Q: The target is a YozE SAM-like domain-containing protein from Roseococcus: MLSFQEYVETCRFEDSPEADFVQRAQADGRVAGASSWEELREYLEGELNADAEEMEAAKSVWQAFEQAQVR

The starting antibody Fv, numbered sequentially along each chain, is: VH: EVQLVESGGGLVQPDGSLRLSCAVSGYSDLKTLQMNWIRQAPGKGLEWVASVLLGGVFAYNPSVKGRITISRDDSKNTFYLQMNSLRAEDTAVYYCARLYQDDDVVYLDVWGQGTLVTVSS VL: DIQLTQSPSSLSASVGDRVTITCRASQSLSYDGNNYLNWYQQKPGKAPKLLIYAASTLQSGVPSRFSGSGSGTDFTLTISSLQPEDFATYYCQQGEIVLPTFGQGTKVEIK

Predicted complex (target, then binder):
Amino acid sequence: MLSFQEYVETCRFEDSPEADFVQRAQADGRVAGASSWEELREYLEGELNADAEEMEAAKSVWQAFEQAQVR
Amino acid sequence: EVQLVESGGGLVQPDGSLRLSCAVSGYSDLKTLQMNWIRQAPGKGLEWVASVLLGGVFAYNPSVKGRITISRDDSKNTFYLQMNSLRAEDTAVYYCARLYQDDDVVYLDVWGQGTLVTVSS
Amino acid sequence: DIQLTQSPSSLSASVGDRVTITCRASQSLSYDGNNYLNWYQQKPGKAPKLLIYAASTLQSGVPSRFSGSGSGTDFTLTISSLQPEDFATYYCQQGEIVLPTFGQGTKVEIK
């Protein structure tokens, strides 16, 4: 199983809001350590006050992470 | 029929640089093609080096992180592997291989013939 | 990280022999009825060639003397009657995530 933390440490996005989000995940262990989209979404919205662009980027990164494995 | 052809290998001095190419034919939408760079040192097994994944994502083996960069040129239908600060342990045949993925399985079904990189001592 | 350990590392066999190669994963590669392990054949000087995916499904064009089996952490590649063209190195690879992991290889040599 690939963890979200392993994913964000191993993978890079082309210059984009997704790349900016990955950079935040590398700097904040609670972002990288999320075990579900719901946990990540709640932290980003509730404690980090992420705006709509960052929330969309985070969702896009999480979806790419899920696509990186077949289960 | 998708085909992959590597090129750009050769003899390079330690701490030198080299750019490998993976030319793709039989498939023109490079943004939707996933592929891996796999290397094999003489007499050794297969080692994953780097990947091109969907969504504009590139992945790198930690052992080569910071020294290797993938890029894509859609106009030439080619992926590149830029290799810097080369070391003796980077001596290998380098393959590009298409990654096939569906909901049930991931495998490498199309391989190039490889290009040899030799880092002189 | 998933580690894949093949056994044996090498073997000598004659044409016509039945050959069995095993691959053990450090964690299960089975989920919801699927087995995420692939097998490749590599001849000297050539690129690897996919033989079997999803543990037991033969790739198109692969001779029926090749078969794969197993689940969980233990997988087997079998060649029912070894042919001269089958002397090669065989690799297993986990097919669960897009970042590939390979076994160390099993070399099948002429006895």
């Amino acid at each position: 199983m690939l963890s979200f933390q392993e994913y964000v440490e191993t993978c890079r996005f082309e210059d984009s809001p997704e790349a900016d989000f990955v950079q935040r995940a590398q700097a904040d262990g609670r972002v990288a350590g999320a075990s579900s989209w719901e946990e990540l979404r709640e932290y980003l919205e509730g404690e980090l006050n992420a705006d709509a662009e960052e929330m969309e980027a985070a969702k896009s990164v999480w979806q790419a992470f899920e696509q990186a494995q077949v289960r | 029929e998708v085909q992959l052809v590597e090129s750009g290998g050769g003899l390079v001095q330690p701490d030198g640089s080299l750019r490998l190419s993976c030319a793709v034919s039989g498939y023109s939408d490079l943004k939707t093609l996933q592929m891996n760079w796999i290397r094999q040192a003489p007499g050794k097994g297969l080692e994953w080096v780097a990947s091109v994944l969907l969504g504009g994502v590139f992945a790198y083996n930690p052992s080569v992180k910071g020294r290797i960069t993938i890029s894509r040129d859609d106009s030439k239908n080619t992926f590149y592997l830029q290799m810097n600060s080369l070391r003796a342990e980077d001596t290998a045949v380098y393959y590009c291989a298409r990654l096939y993925q569906d909901d049930d399985v991931v495998y490498l079904d199309v391989w190039g013939q490889g290009t040899l990189v030799t880092v002189s001592s | 990280d998933i580690q894949l350990t093949q056994s044996p590392s090498s073997l000598s066999a004659s044409v016509g022999d039945r050959v069995t190669i095993t691959c053990r994963a450090s964690q299960s590669l089975s989920y919801d009825g699927n087995n995420y392990l692939n097998w490749y054949q590599q001849k000297p000087g050539k690129a690897p060639k996919l033989l079997i995916y999803a543990a037991s499904t033969l790739q198109s064009g692969v001779p029926s003397r090749f078969s794969g089996s197993g689940s969980g952490t233990d997988f087997t590649l079998t060649i029912s009657s070894l042919q001269p063209e089958d002397f090669a190195t065989y690799y297993c690879q986990q097919g669960e995530i897009v970042l590939p992991t390979f076994g160390q290889g099993t070399k099948v040599e002429i006895k």

A: All structures and binding effects here are computed, and only experiments could confirm them.

Q: VH F58, in CDR-H2, pairs its backbone with that of target R12 and rests against target E14. What does F58I do?

A: Computed binding goes down sharply, and the mutant has no reliable pose on the target. Isoleucine is smaller and branches near the backbone, so it may fail to replace the ring's support in this design. The starting design remains the current lead.

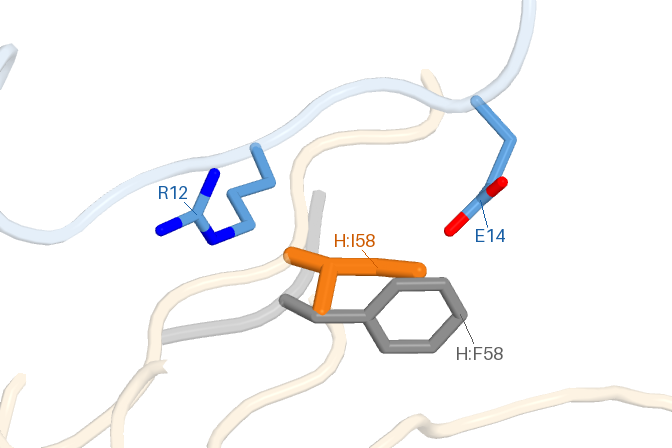
VH F58I beside target R12 and E14, with the old side chain in gray, the new one in orange and target residues in blue. These views use one predicted model apiece and draw its polar contacts as dashes; the discussion ignores those that don't recur across predictions.

Q: What about VH F58L/VL V98I? Besides the same phenylalanine, this changes V98 in CDR-L3, which lies against target A68 and makes a backbone hydrogen bond with it.

A: The pair scores far below the current lead and is not kept. Its placement is too uncertain to read contacts from. Losing the ring may again be costly, and the larger VL residue could crowd A68, but the effects cannot be separated.

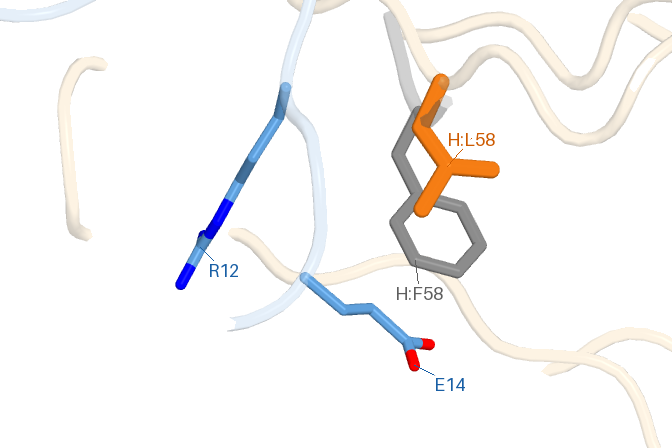
VH F58L with target R12 and E14.

Q: VL Y31, in CDR-L1, lies against target R71. How does VH F58I/VL Y31I fare, removing both this ring and the one beside target E14?

A: It is predicted to bind much more weakly, again without a dependable pose, and is dropped. F58I alone already has that effect, so this says little about Y31I except that it offers no rescue.

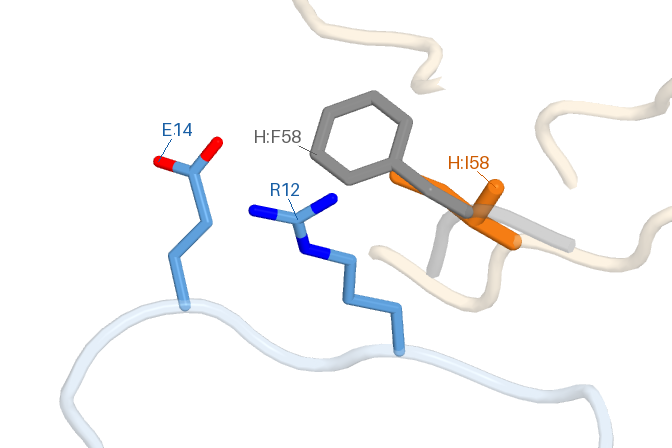
VH F58I shown with target R12 and E14.

Q: VH V105, in CDR-H3, only grazes target V70, while VL I97, in CDR-L3, sits against target L2 and Q69. What happens with VH V105N/VL I97G?

A: The predicted effect is strongly negative, so the current lead stands. No trustworthy arrangement of the complex emerges. Glycine gives up a hydrophobic side chain and may loosen CDR-L3, which is a plausible cause, though the asparagine could also contribute.

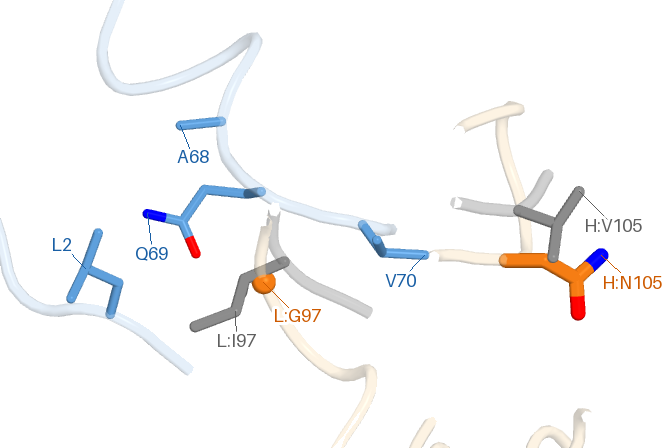
VL I97G and VH V105N with target L2, A68, Q69 and V70.

Q: VL L99, in CDR-L3, just brushes target T10. Suppose it changes along with the phenylalanine beside target R12 and E14, giving VH F58I/VL L99W.

A: Predicted binding is improved, and this mutant becomes the current lead. W99 packs against target L2, Y7, T10 and C11. VH I58 keeps the backbone bond to R12 but no longer touches E14. The backbone bond from VH G56 to E14 and the contact of VH A59 with C11 disappear, as does an unfavorable approach of VH K65 to the similarly charged R12.

Since F58I alone does badly, the comparison credits L99W. The broad indole probably covers a largely hydrophobic patch that leucine hardly reaches, anchoring the binder well enough to do without F58. Whether isoleucine is any help at VH 58 remains unknown.

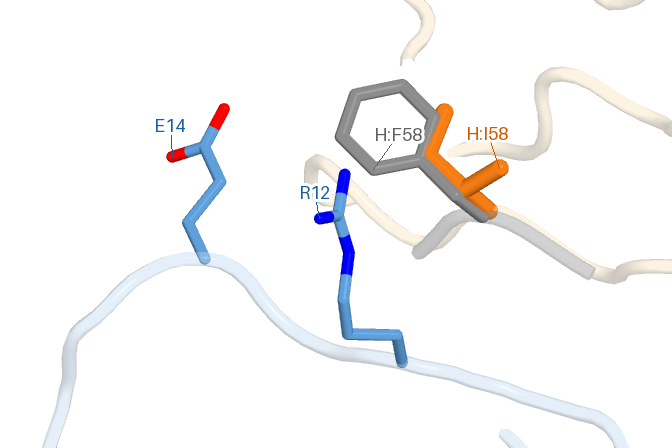
VH F58I next to target R12 and E14.

Q: VH Y60, in CDR-H2, has a backbone hydrogen bond with target T10 and lays its ring against target R12. What is the effect of Y60V?

A: Predicted binding is essentially unchanged, and the current lead keeps its tyrosine. Valine preserves the bond to T10 while losing the packing on R12, which suggests that the ring adds little.

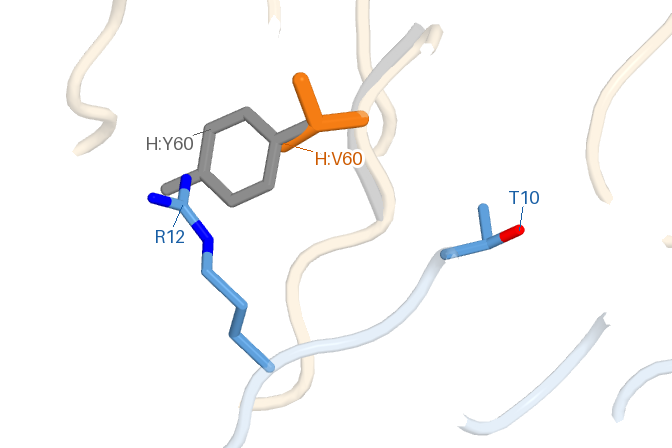
VH Y60V with target T10 and R12.

Q: And VL Y31S, at the tyrosine that leans on target R71?

A: Computed binding falls steeply, so the mutation is rejected. Serine makes only glancing contact with R71. An aromatic face suits arginine's long chain and flat, charged tip, and that support appears to matter at this end of the target.

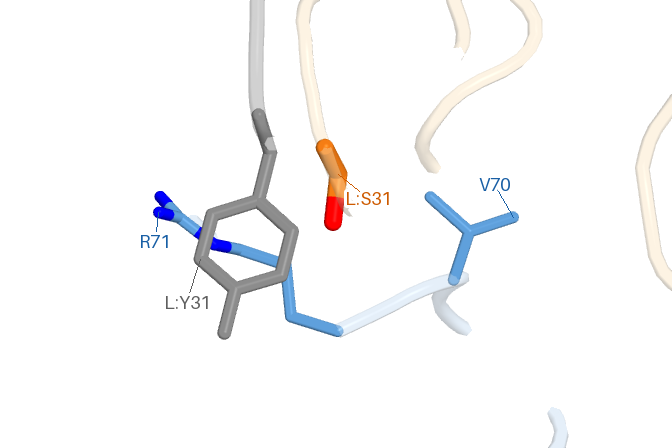
VL Y31S with target V70 and R71.

Q: VH G55, in CDR-H2, has no lasting contact with the target. What does G55R bring?

A: This mutant is predicted to bind more tightly and takes over as the current lead. The arginine reaches a target helix, hydrogen bonding to Q63 and Q67 and packing against A64. Its length and hydrogen-bond donors seem to suit that polar surface, at least in this version of the binder.

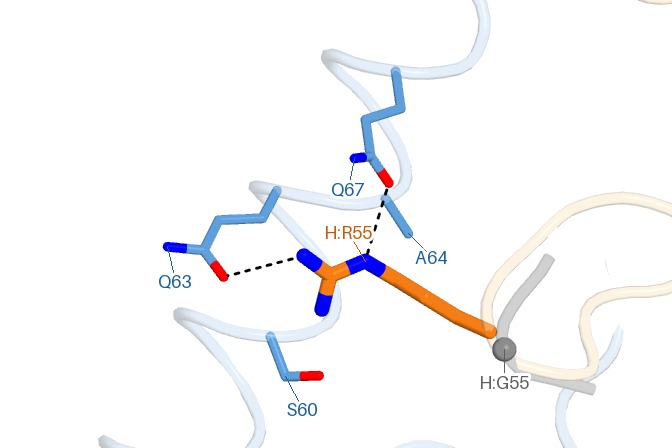
VH G55R with target S60, Q63, A64 and Q67.

Q: VH Q101, in CDR-H3, hydrogen bonds to the backbone of target Q67. How does Q101S compare?

A: It scores far below the current lead and is set aside. The complex has no well-defined pose, so the reason is uncertain. Serine is also polar, but is probably too short to span the gap that glutamine bridges.

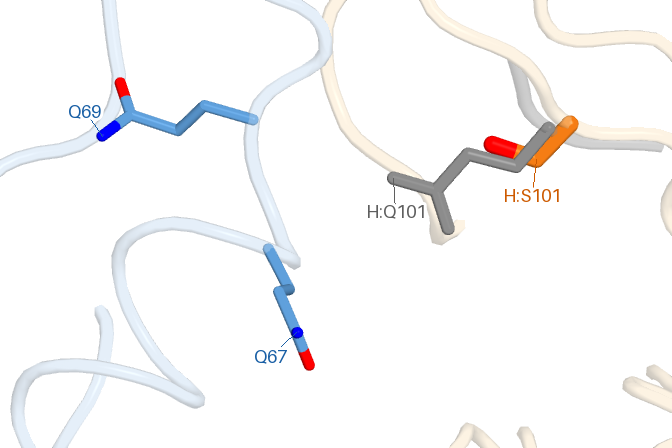
VH Q101S with target Q67 and Q69.

Q: VH V57, in CDR-H2, nestles against target C11 and F13, and VH D104, in CDR-H3, skims target V70. What about V57Q/D104E?

A: Predicted binding is greatly reduced, and neither mutation is carried forward. Q57 still touches C11 and F13 and adds a hydrogen bond to target Y7, while E104 remains marginal at V70. VH W48 gains contact with target T10, but VH R55 loses its hold on Q63 and A64.

These contacts do not readily explain so large a drop. Placing a polar amide in a hydrophobic spot may cost more than its hydrogen bond returns, but neither mutation is seen alone.

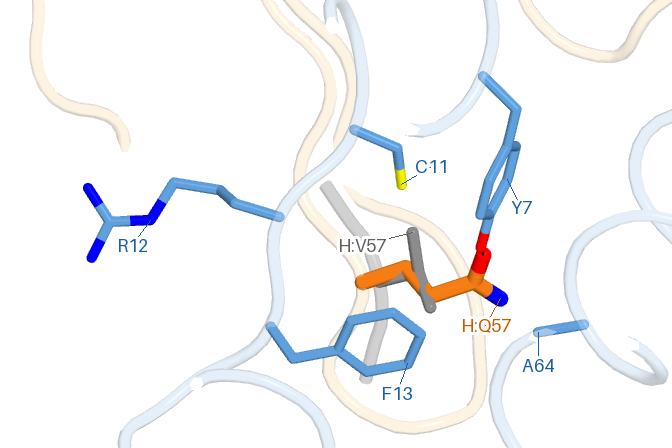
VH V57Q with target Y7, C11, R12, F13 and A64.

Q: In the current lead, VL E96 of CDR-L3 pairs backbone to backbone with target V70, and VH Q101 bonds to the backbone of target Q67. What does VH Q101I/VL E96A do?

A: The predicted effect is negative, so the current lead stays. A96 retains the backbone bond, but I101 makes no steady contact. VH R55 loses its bonds to Q63 and Q67, and VH V106 leaves V70, which VL Y31 now touches. Isoleucine's side chain cannot hydrogen bond, so the result fits a need for glutamine at VH 101, although E96A may share the blame.

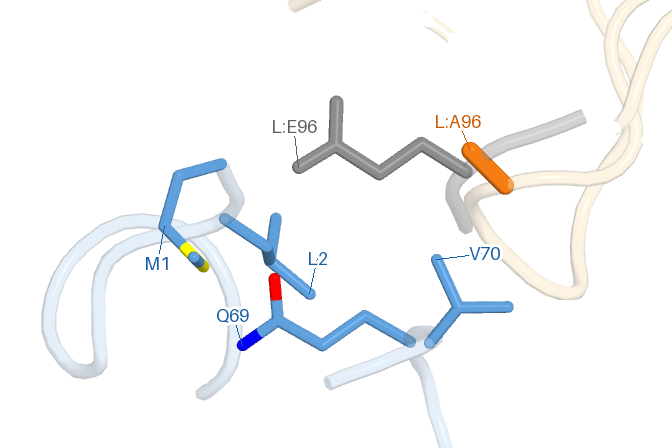
VL E96A with target M1, L2, Q69 and V70.

Q: Back at VH Y60, with its backbone bond to target T10 and its ring on target R12, what happens with Y60E?

A: Computed binding goes up, making this the current lead. Glutamate keeps the T10 bond and forms a salt bridge with R12. Elsewhere, VH I58 now packs on R12, VH R55 bonds to the backbone of target S60, and VL S28 gains a backbone hydrogen bond to target R71. Since valine and tyrosine perform about equally here, the gain probably comes from complementing the arginine's charge.

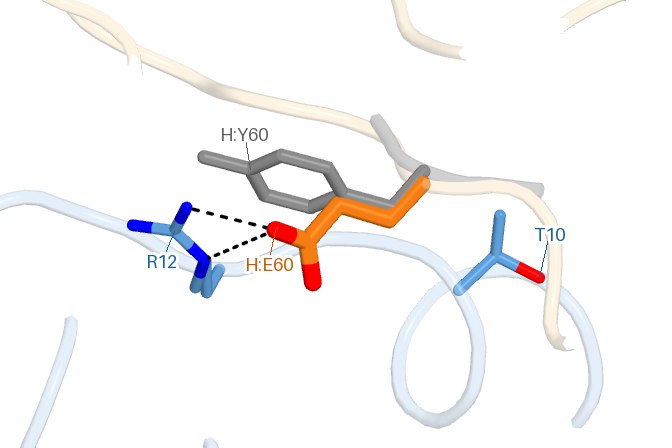
VH Y60E with target T10 and R12.

Q: VH V106, in CDR-H3, makes a hydrophobic contact with target V70. What is predicted for V106Y?

A: The mutant is predicted to bind more weakly and is not adopted. Tyrosine packs on Q69 and V70 and bonds to the backbone of Q67, while VL E96 gains packing on V70. However, hydrogen bonds to the target backbone are lost from VH Q101 to Q67, VL Y36 to V70 and VL E96 to M1. The bulky ring seems to win its contacts by displacing those of its neighbors.

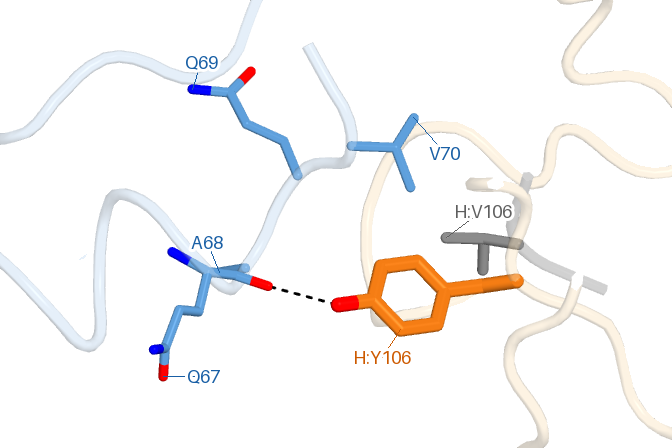
VH V106Y with target Q67, A68, Q69 and V70.

Q: VL E96 now packs on target R71 and forms a salt bridge with it, bonds to the backbone of target M1, and keeps its backbone pairing with target V70. How does E96M do?

A: It scores below the current lead, so glutamate stays. Methionine keeps the backbone pairing and packs on V70, as does VL Y31, but the mutated residue no longer engages R71 or M1. The VL S28 bond to R71 also goes, along with the VL Y36 bond and VH V106 packing at V70. A neutral side chain apparently cannot replace the carboxylate in organizing this polar network.

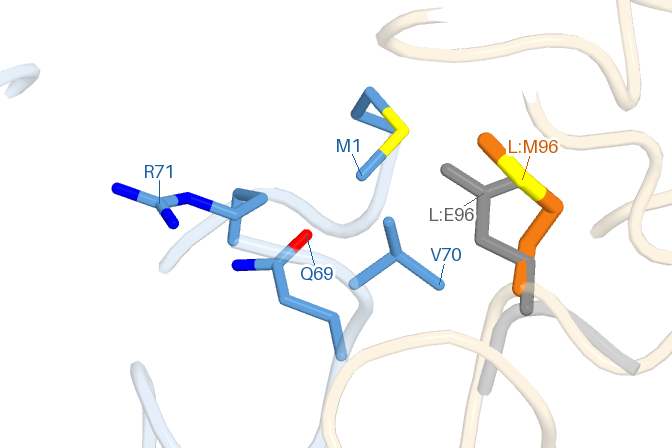
VL E96M with target M1, Q69, V70 and R71.

Q: VH R55 at this point hydrogen bonds to target S60, including its backbone. What does the reversion R55G do?

A: Predicted binding is about the same, and the current lead retains arginine. Glycine has no steady target contact, and VL E96 loses its bond to M1. The earlier benefit of arginine thus seems to depend on context: with VH E60 present, it has shifted from Q63 and Q67 to S60 and appears dispensable.

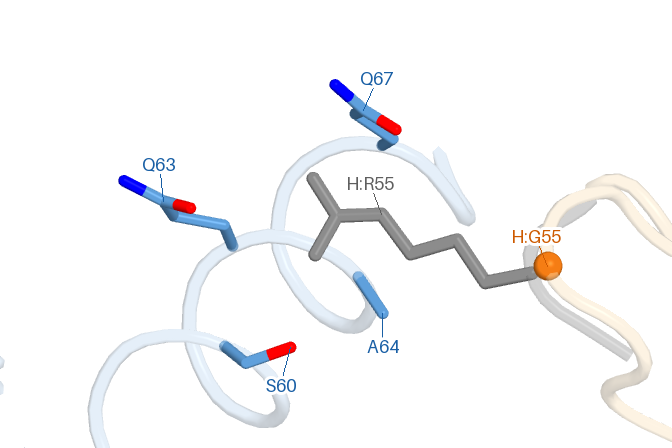
VH R55G with target S60, Q63, A64 and Q67.

Q: Which design is best overall?

A: The one carrying VH G55R/F58I/Y60E and VL L99W. It is predicted to bind much more tightly than the starting design, with a confidently modelled interface.

Its sequence is: VH: EVQLVESGGGLVQPDGSLRLSCAVSGYSDLKTLQMNWIRQAPGKGLEWVASVLLRGVIAENPSVKGRITISRDDSKNTFYLQMNSLRAEDTAVYYCARLYQDDDVVYLDVWGQGTLVTVSS VL: DIQLTQSPSSLSASVGDRVTITCRASQSLSYDGNNYLNWYQQKPGKAPKLLIYAASTLQSGVPSRFSGSGSGTDFTLTISSLQPEDFATYYCQQGEIVWPTFGQGTKVEIK

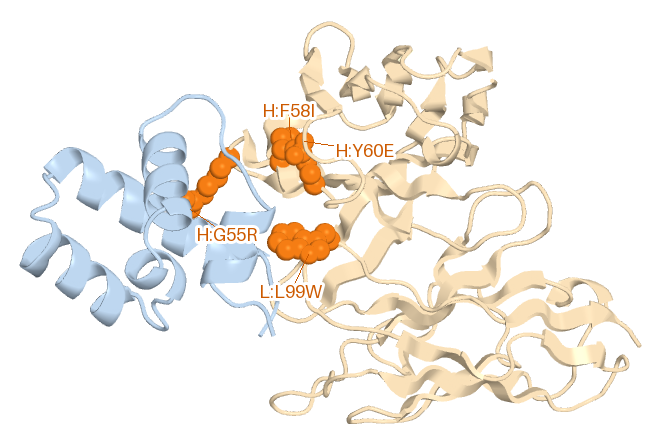
The whole final complex, with the target in pale blue, the binder in pale orange and side chains that differ from the start as orange spheres.

Q: What does this target want from a binder?

A: The predictions favor a large aromatic at VL 99, covering target L2, Y7, T10 and C11, and acidic residues facing the target's arginines, VH E60 at R12 and VL E96 at R71. They also favor the ring of VL Y31 against R71, a long polar VH Q101 reaching the Q67 backbone, and a compact hydrophobic VH V106 at V70.

Backbone pairing runs from VH 58 and 60 to target R12 and T10, and from VL 96 and 98 to target V70 and A68. Hydrophobic VH V57 and VL I97 look worth keeping, though that evidence comes only from paired mutations. Arginine at VH 55 appears optional in the final design.

The changes to avoid are shrinking VL 31 or VH 101 to serine, neutralizing VL 96, crowding VH 106, and removing VH F58 without the support of VL W99. Added contacts are not favored when they come at the expense of the existing hydrogen bonds to the target's backbone.